# Reading a minibinder interface on a NifB/NifX family protein

A phenylalanine on a β-strand is the landmark of this site, with a helix alongside that carries another phenylalanine between lysines. The target is a NifB/NifX family molybdenum-iron cluster-binding protein from Treponema sp., and its partner is an 87-residue minibinder. All structures and binding effects here, however plausible, are computed predictions and have not been measured.

Target sequence: MSYKIAVASSDGLIVDGHFGATDAFEIYEVNEEGFSKLESRTIEVPSDGEKKEVKADTRCGCGCAGFIPYKIEALKDCKAVLCARIGPGAKQQLERSGITAFDVVCKIDEALEKISTFYKKSKL

Starting binder: SLLRRFFIFIALRAPGAPAPRARFVEPELEENKERELERFFRENYELERRRLIEEGESASIYLLTFYVFDKNDNYVRERTRTIRLNQ

Predicted complex (target, then binder):
């Protein structure tokens, strides 16, 4: 059985992105054989800014953190999201949507190996 | 003493939530020293509780579960504790 994991990464190698600031996620498929990248998924937001940025975390580059509900809807096919940082509001929304938020900074390959082992053992 | 790298998932789940939140760490602990692992659990319980308070979670209860894997990826320990945020 396979599942998808979305990764916030600026270079496609390291999990380093902030969930609220990332507008493209690397989507991986994970199964018994291993994992592979499926696509880079860009999150489309309304072009006229119909949603205002509600609150940027500290030091975030203003205007990049809005539209959390759109991001979560675009990622509903994923079992988990890997980010280096994620704000409490986004964590709550992901939890309610059935998507596990992992906050971690490490190589994508390493993270996916460890998480796949975790899912196999924990049956989550 | 000889230090060994463990691989530990730390999961938080509010009762009734469809998914947990999680992270993992790779601490180096003294091999065959149960008190090292118990200290790790205590320290990370306090860390997770502090993070939840800092994030503005109030009057909430969370289940904190540690999933411990040894250097060979054998699942060796599971520990669950309750975090209460209303003091």
């Amino acid at each position: 059985m396979s599942y998808k994991i979305a990764v916030a990464s600026s270079d496609g190698l390291i999990v380093d992105g902030h969930f609220g600031a990332t507008d493209a996620f690397e989507i991986y498929e994970v199964n018994e054989e291993g994992f592979s990248k499926l696509e880079s998924r860009t999150i489309e937001v309304p072009s006229d800014g119909e949603k205002k940025e509600v609150k940027a975390d500290t030091r975030c580059g203003c205007g990049c953190a809005g539209f959390i509900p759109y991001k979560i809807e675009a990622l509903k096919d994923c079992k988990a999201v890997l980010c280096a940082r994620i704000g409490p509001g986004a964590k709550q929304q992901l939890e309610r949507s059935g998507i596990t938020a992992f906050d971690v900074v490490c190589k994508i390959d390493e993270a996916l190996e460890k998480i796949s082992t975790f899912y196999k053992k924990s049956k989550l | 003493s000889l230090l060994r790298r463990f691989f530990i998932f730390i999961a938080l789940r509010a009762p009734g939530a469809p998914a947990p939140r999680a992270r993992f760490v790779e601490p180096e602990l003294e091999e065959n020293k149960e008190r090292e692992l118990e200290r790790f659990f205590r320290e990370n319980y306090e860390l997770e509780r502090r993070r939840l308070i800092e994030e503005g979670e109030s009057a909430s209860i969370y289940l904190l579960t540690f999933y411990v894997f040894d250097k060979n990826d054998n699942y060796v320990r599971e520990r669950t504790r309750t975090i209460r945020l209303n003091q």

The landmark is target F102. In the starting model, the binder's second strand pairs with the strand that carries it, while several aromatic binder side chains lie along the target helix bearing K114, F118 and K121. Every swap is made in the binder, and each design is compared with the reference, meaning the best design so far.

## The aromatic face along the target helix

The F9->L/Y75->R design is predicted to bind far less avidly than the reference. Binder F9, on the first strand, normally nestles among target F102, K114, I115 and F118, while loop residue Y75 rests on target K121. The variant cannot be placed on the target with confidence. Leucine may underfill the hydrophobic patch, or arginine may repel K121, but the pair does not tell us which matters.

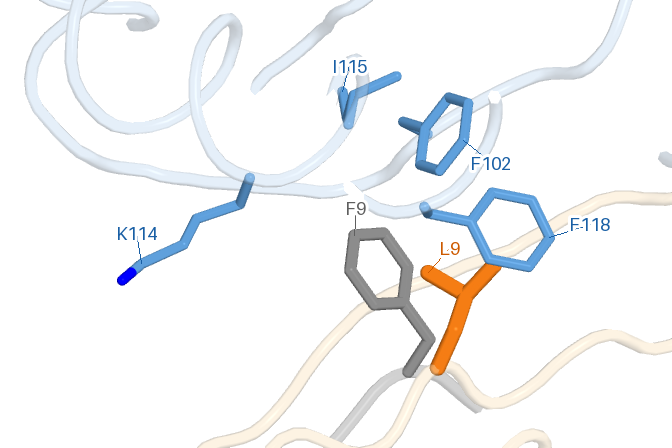
F9->L is shown with target F102, K114, I115 and F118, with the old side chain gray, the new one orange and target residues blue. In every panel, a dashed line is a polar contact in that particular model; a bond that most other predictions lack is treated as absent in the text.

Introduced into the reference, F69->Y is predicted to preserve binding. Either ring on the binder's third strand lies against target T117 and K121. The added hydroxyl finds no partner on the target, so the swap is left behind.

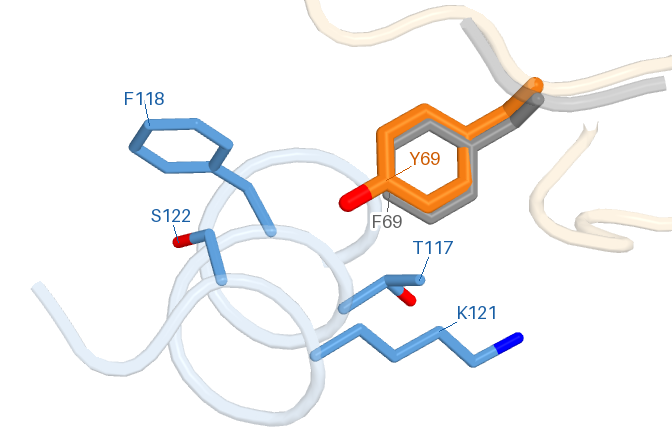
F69->Y is shown with target T117, F118, K121 and S122.

Relative to the reference, Y67->W is expected to bind about the same. Also on the third strand, tryptophan covers target F118 and S122 just as tyrosine does. There seems to be room for a larger ring but no reward for it, and tyrosine stays.

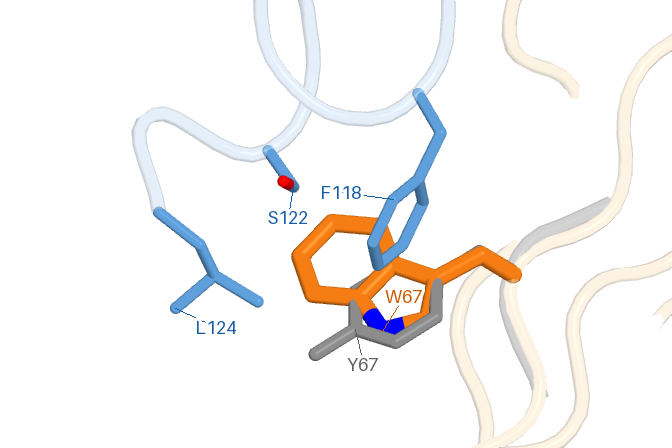
Y67->W is shown with target F118, S122 and L124.

## The strand pairing beside target F102

The predicted fit of A22->G is far worse than that of the reference. Binder A22, on the second strand, makes backbone hydrogen bonds to target A101 and D103 and sets its methyl group against F102. Glycine keeps the bonds but loses the packing, and its flexibility generally suits strands poorly. The effects spread: binder R21 and E55 lose their contacts with target K91, while binder A11 and P20 newly touch target F118 and L124.

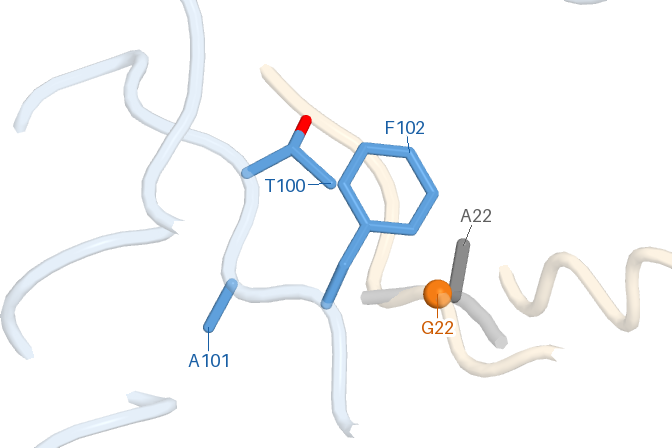
A22->G is shown with target T100, A101 and F102.

When A22->I/F69->Y is modeled, the complex is greatly destabilized. No reliable binding arrangement emerges. Because F69->Y alone makes little difference, suspicion falls on isoleucine, whose branched side chain may not fit where alanine meets target F102.

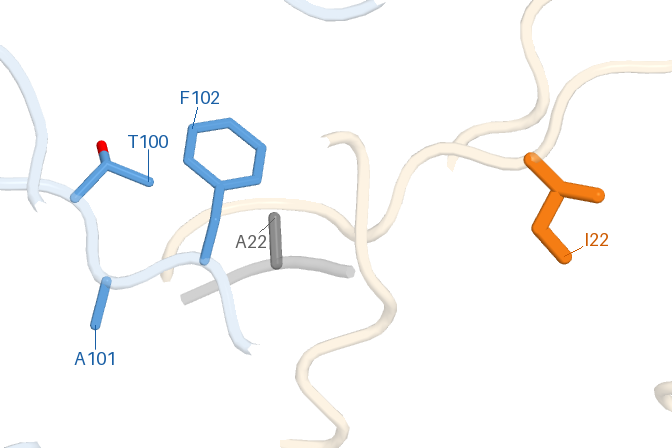
A22->I is shown with target T100, A101 and F102, with the variant overlaid on the reference pose.

The A22->K variant is expected to bind much more weakly than the reference. Again the model cannot settle on a placement. Lysine brings length and charge to a spot that a methyl group fills. Taken with glycine and isoleucine, this suggests that position 22 needs a side chain, but only a very small one.

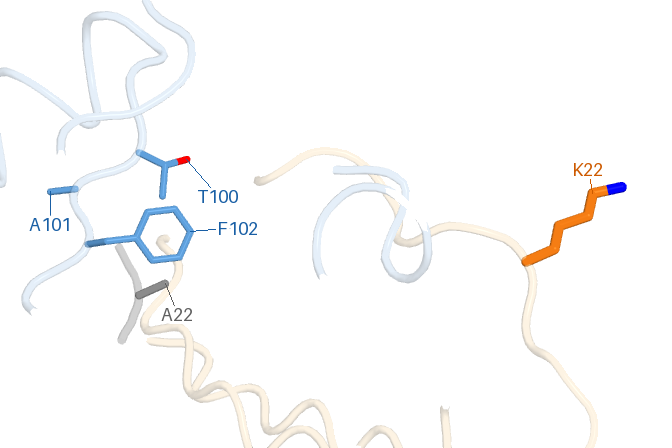
A22->K is shown with target T100, A101 and F102, with the variant overlaid on the reference pose.

Built into the reference, A22->G/E26->S sharply loosens predicted binding. Glycine again keeps the strand pairing without touching target F102. In the binder loop that follows, serine gives up both the salt bridge from E26 to target K114 and its unfavorable proximity to target E110. Since A22->G is already so costly alone, we learn little about serine.

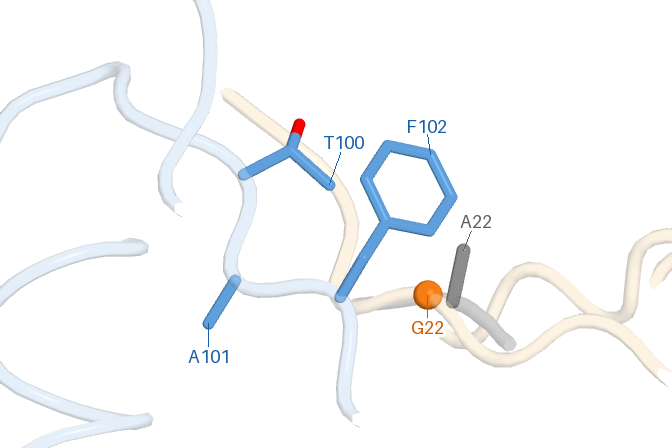
A22->G is shown with target T100, A101 and F102.

## The loops and flanking side chains

Relative to the reference, D73->G is predicted to bind better. Binder D73 sits in a loop and has no lasting contact with the target, and glycine only grazes target T117, so contacts do not explain the gain. Glycine may ease the loop's turn, or removing the charge may help near target E113. This design becomes the reference, and G73 is carried forward.

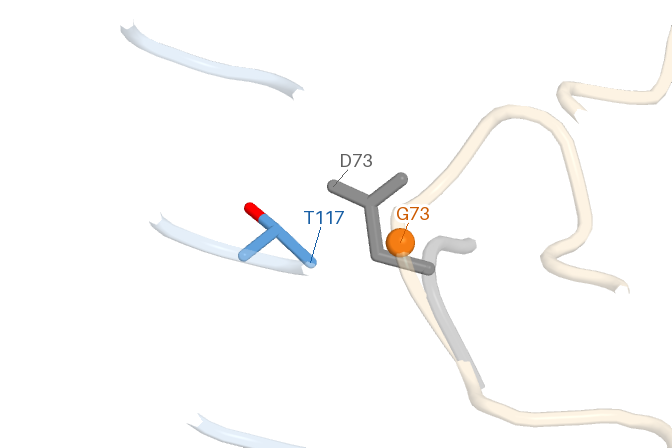
D73->G is shown with target T117.

For R21->E, the predicted interface is far poorer than the reference's. Binder R21, on the second strand, lies along target K91 and E95 and forms a salt bridge with E95, despite the nearby positive charge of K91. Glutamate holds on to neither, plausibly because it is shorter and repelled by E95. Binder R23, E26 and E55 also lose contacts, with target D103, K114 and K91 respectively.

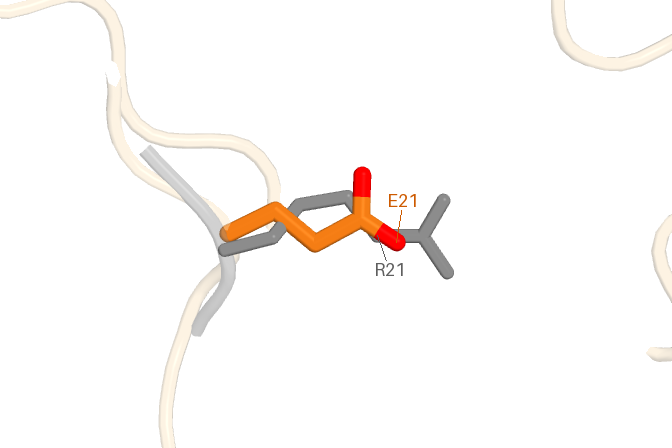
R21->E is shown with the reference binder overlaid on the variant's pose and no target residue near enough to draw.

When F7->W is modeled, the complex is about as stable as before. On the binder's first strand, tryptophan keeps phenylalanine's contact with target K114 and also reaches T117. An extra contact need not bring a gain, and F7 stays.

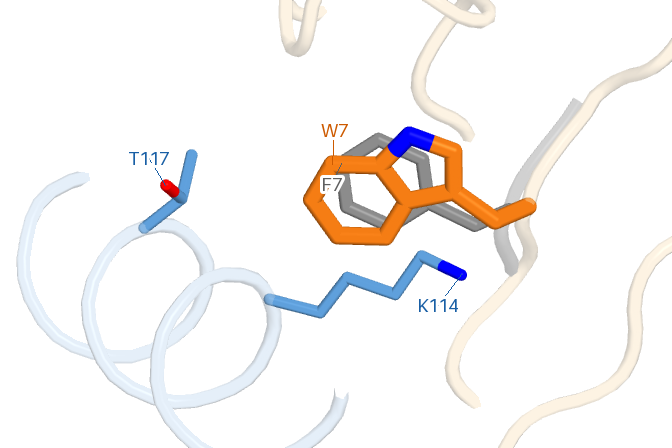
F7->W is shown with target K114 and T117.

The A19->E/E55->L design is predicted to bind far more weakly than the reference. Binder loop residue 19 still touches target G98 and I99, but trades a backbone hydrogen bond to target E95 for a hydrogen bond to T100, which binder P20 no longer touches. On the binder's helix, leucine keeps the contact of E55 with target P88 but cannot form its salt bridge to K91. A shifted loop, the missing charge or both could be responsible.

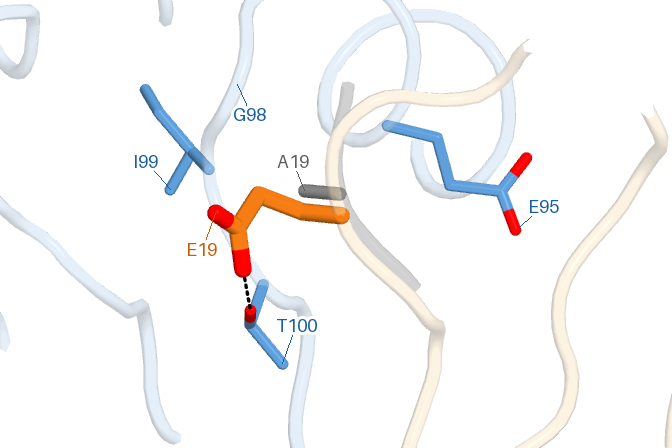
A19->E is shown with target E95, G98, I99 and T100.

## Around target F118 and K114

Introduced together, A11->V/E28->D tighten predicted binding. Binder A11, on the first strand, makes no sustained contact with the target, whereas valine reaches target F118. Loop position 28 stays out of contact with either acid. Valine is the natural explanation, being hydrophobic and well suited to strands, though neither swap is tested alone. Both join G73 in the new reference.

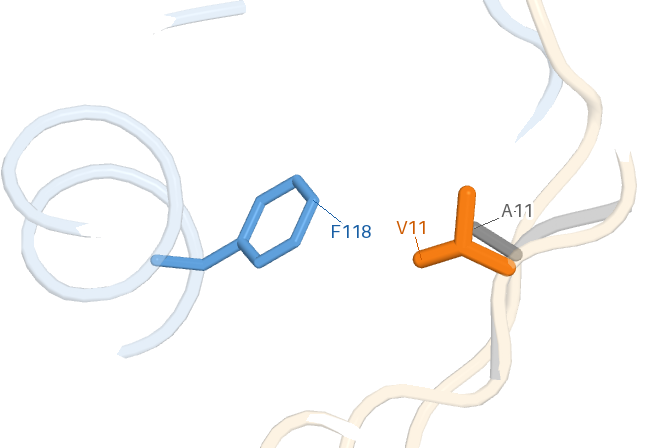
A11->V is shown with target F118.

Relative to this reference, E26->D/E78->R is expected to bind much worse. Binder E26 lies against target K114 and forms a salt bridge with it, and aspartate, one methylene shorter, does neither. Binder P20 and R23 also lose touch with target T100 and D103. Lost reach is a reasonable reading, but position 78, on the fourth strand and out of contact with the target, could act indirectly.

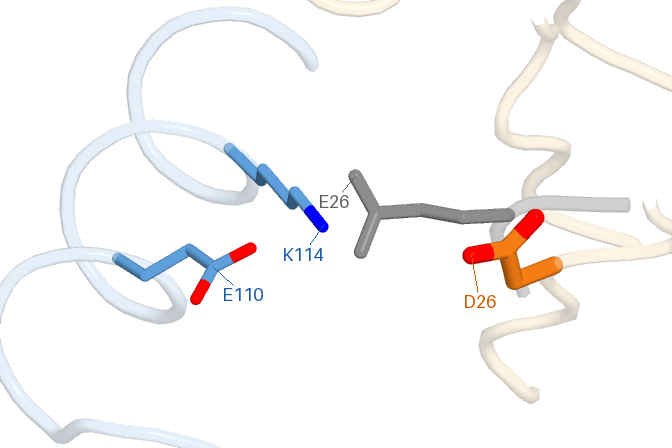
E26->D is shown with target E110 and K114.

The computed fit of Y67->F is about equal to the reference's. Phenylalanine keeps the contacts with target F118 and S122 and adds L124. With all the rings tried here performing alike, the tyrosine hydroxyl looks dispensable. The reference is unchanged.

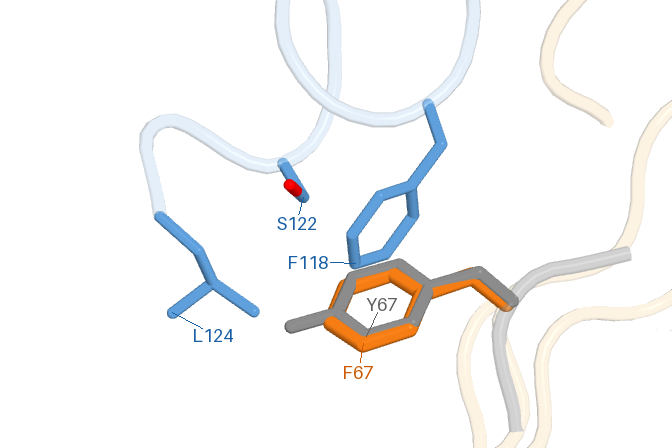
Y67->F is shown with target F118, S122 and L124.

## Target K91 and the wider interface

When E55->D is modeled, the complex is essentially unaffected. Aspartate still touches target P88 but loses the salt bridge to K91, so that bridge seems to contribute little. This makes A19->E the stronger suspect in the earlier pair, although leucine at 55 could carry a cost of its own. E55 is retained.

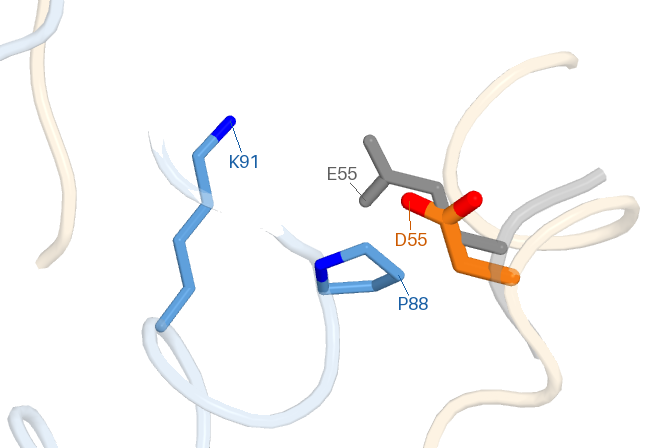
E55->D is shown with target P88 and K91.

The F9->Y/E78->W design is expected to bind far less avidly than the reference. Tyrosine still meets target F102, K114 and F118 and gains a hydrogen bond to the K114 backbone, but it loses I115. Binder E26 and Y75 also stop packing against target K114 and K121. The hydroxyl may push the ring out of its hydrophobic seat, though tryptophan at 78, which has no stable target contact, cannot be excluded as a cause.

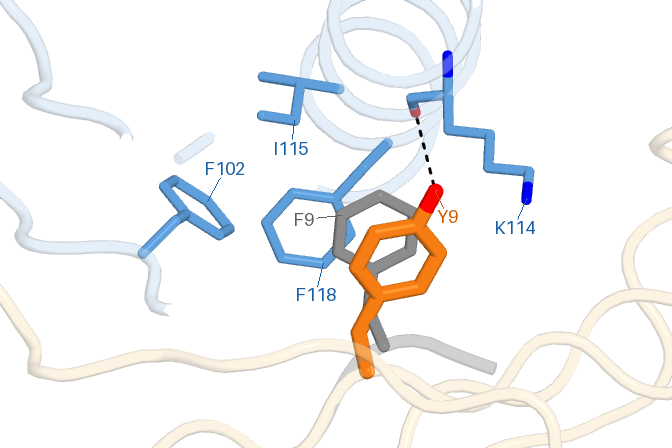
F9->Y is shown with target F102, K114, I115 and F118.

Built into the reference, F7->T/R35->E leaves predicted binding about where it is. Threonine still touches target K114, and position 35, on the binder's helix, makes no regular contact with either charge. Position 7 apparently does not need a ring. Neither swap is kept.

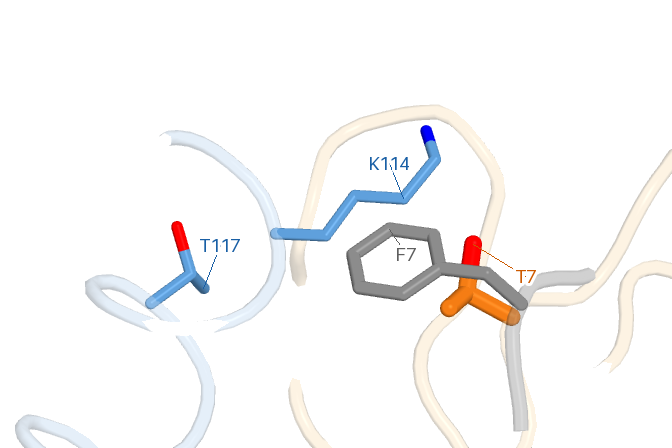
F7->T is shown with target K114 and T117.

Relative to the reference, V11->E/R21->Y is predicted to bind worse. Glutamate at 11 only brushes target F118, where valine packs against it. Tyrosine at 21 keeps target K91 and gives up E95, instead touching A101 and D103 and hydrogen bonding to D103. Binder P20 gains a backbone hydrogen bond to target A101, while binder F24 loses target I115. The new bonds do not appear to repay the losses, but the cost cannot be divided between the swaps.

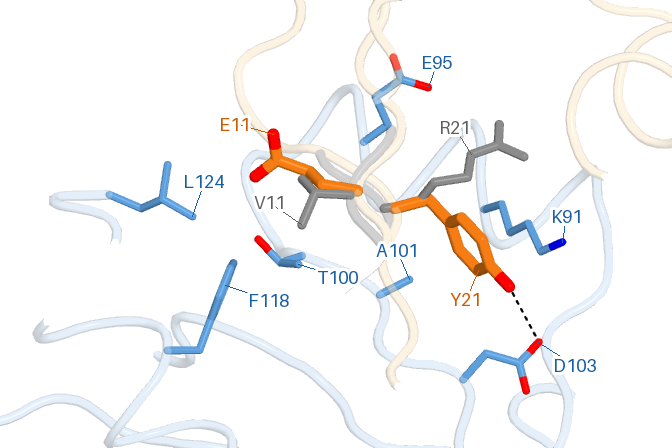
V11->E and R21->Y are shown with target K91, E95, T100, A101, D103, F118 and L124.

The predicted interface of P27->A is about as good as the reference's. Neither residue at this binder loop position engages the target, and proline's rigidity seems unnecessary here. The swap is not carried forward.

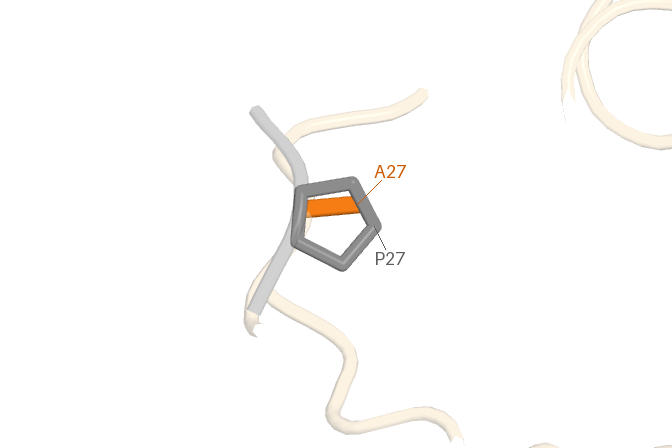
P27->A is shown with no target residue near enough to draw.

## The whole interface

The best design overall carries A11->V/E28->D/D73->G. It is predicted to bind far better than the starting binder, and its interface is modeled with confidence.

Final binder: SLLRRFFIFIVLRAPGAPAPRARFVEPDLEENKERELERFFRENYELERRRLIEEGESASIYLLTFYVFDKNGNYVRERTRTIRLNQ

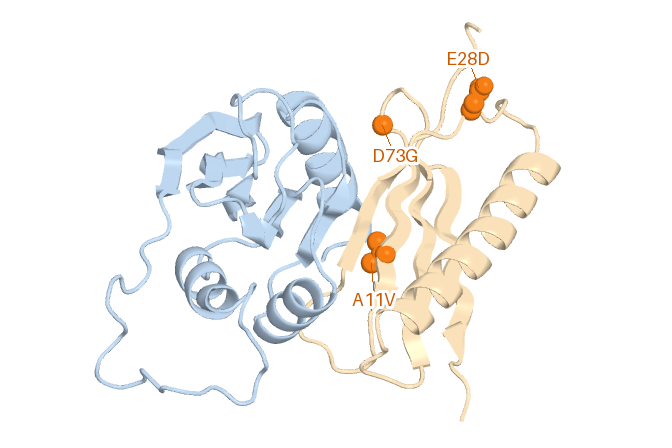
The final complex is shown with the target pale blue, the binder pale orange and the side chains that differ from the start as orange spheres.

The predictions favor a binder that pairs a strand with target A101 and D103 and lays hydrophobic side chains over F102, I115 and F118. Alanine at binder position 22 is the clearest preference, since both smaller and larger residues fare badly. Phenylalanine at 9 and valine at 11 appear to suit the hydrophobic patch, although the evidence comes from paired swaps. Binder F24 touches target V104, C106, A111, K114 and I115, but is never varied.

Around that center, the predictions favor arginine at 21, facing target E95, and glycine in the loop at 73. More tentatively, they favor alanine at 19 and a glutamate at 26 long enough to reach target K114. Positions 7, 27, 55, 67 and 69 accept the alternatives tried without gaining from them.

The main things to avoid are glycine or bulk at 22 and a negative charge at 21. Changing the ring at 9, shortening the side chain at 26 and placing an acid at 11 or 19 also look risky. In these models, a new hydrogen bond is no assurance of improvement when the surrounding packing is lost.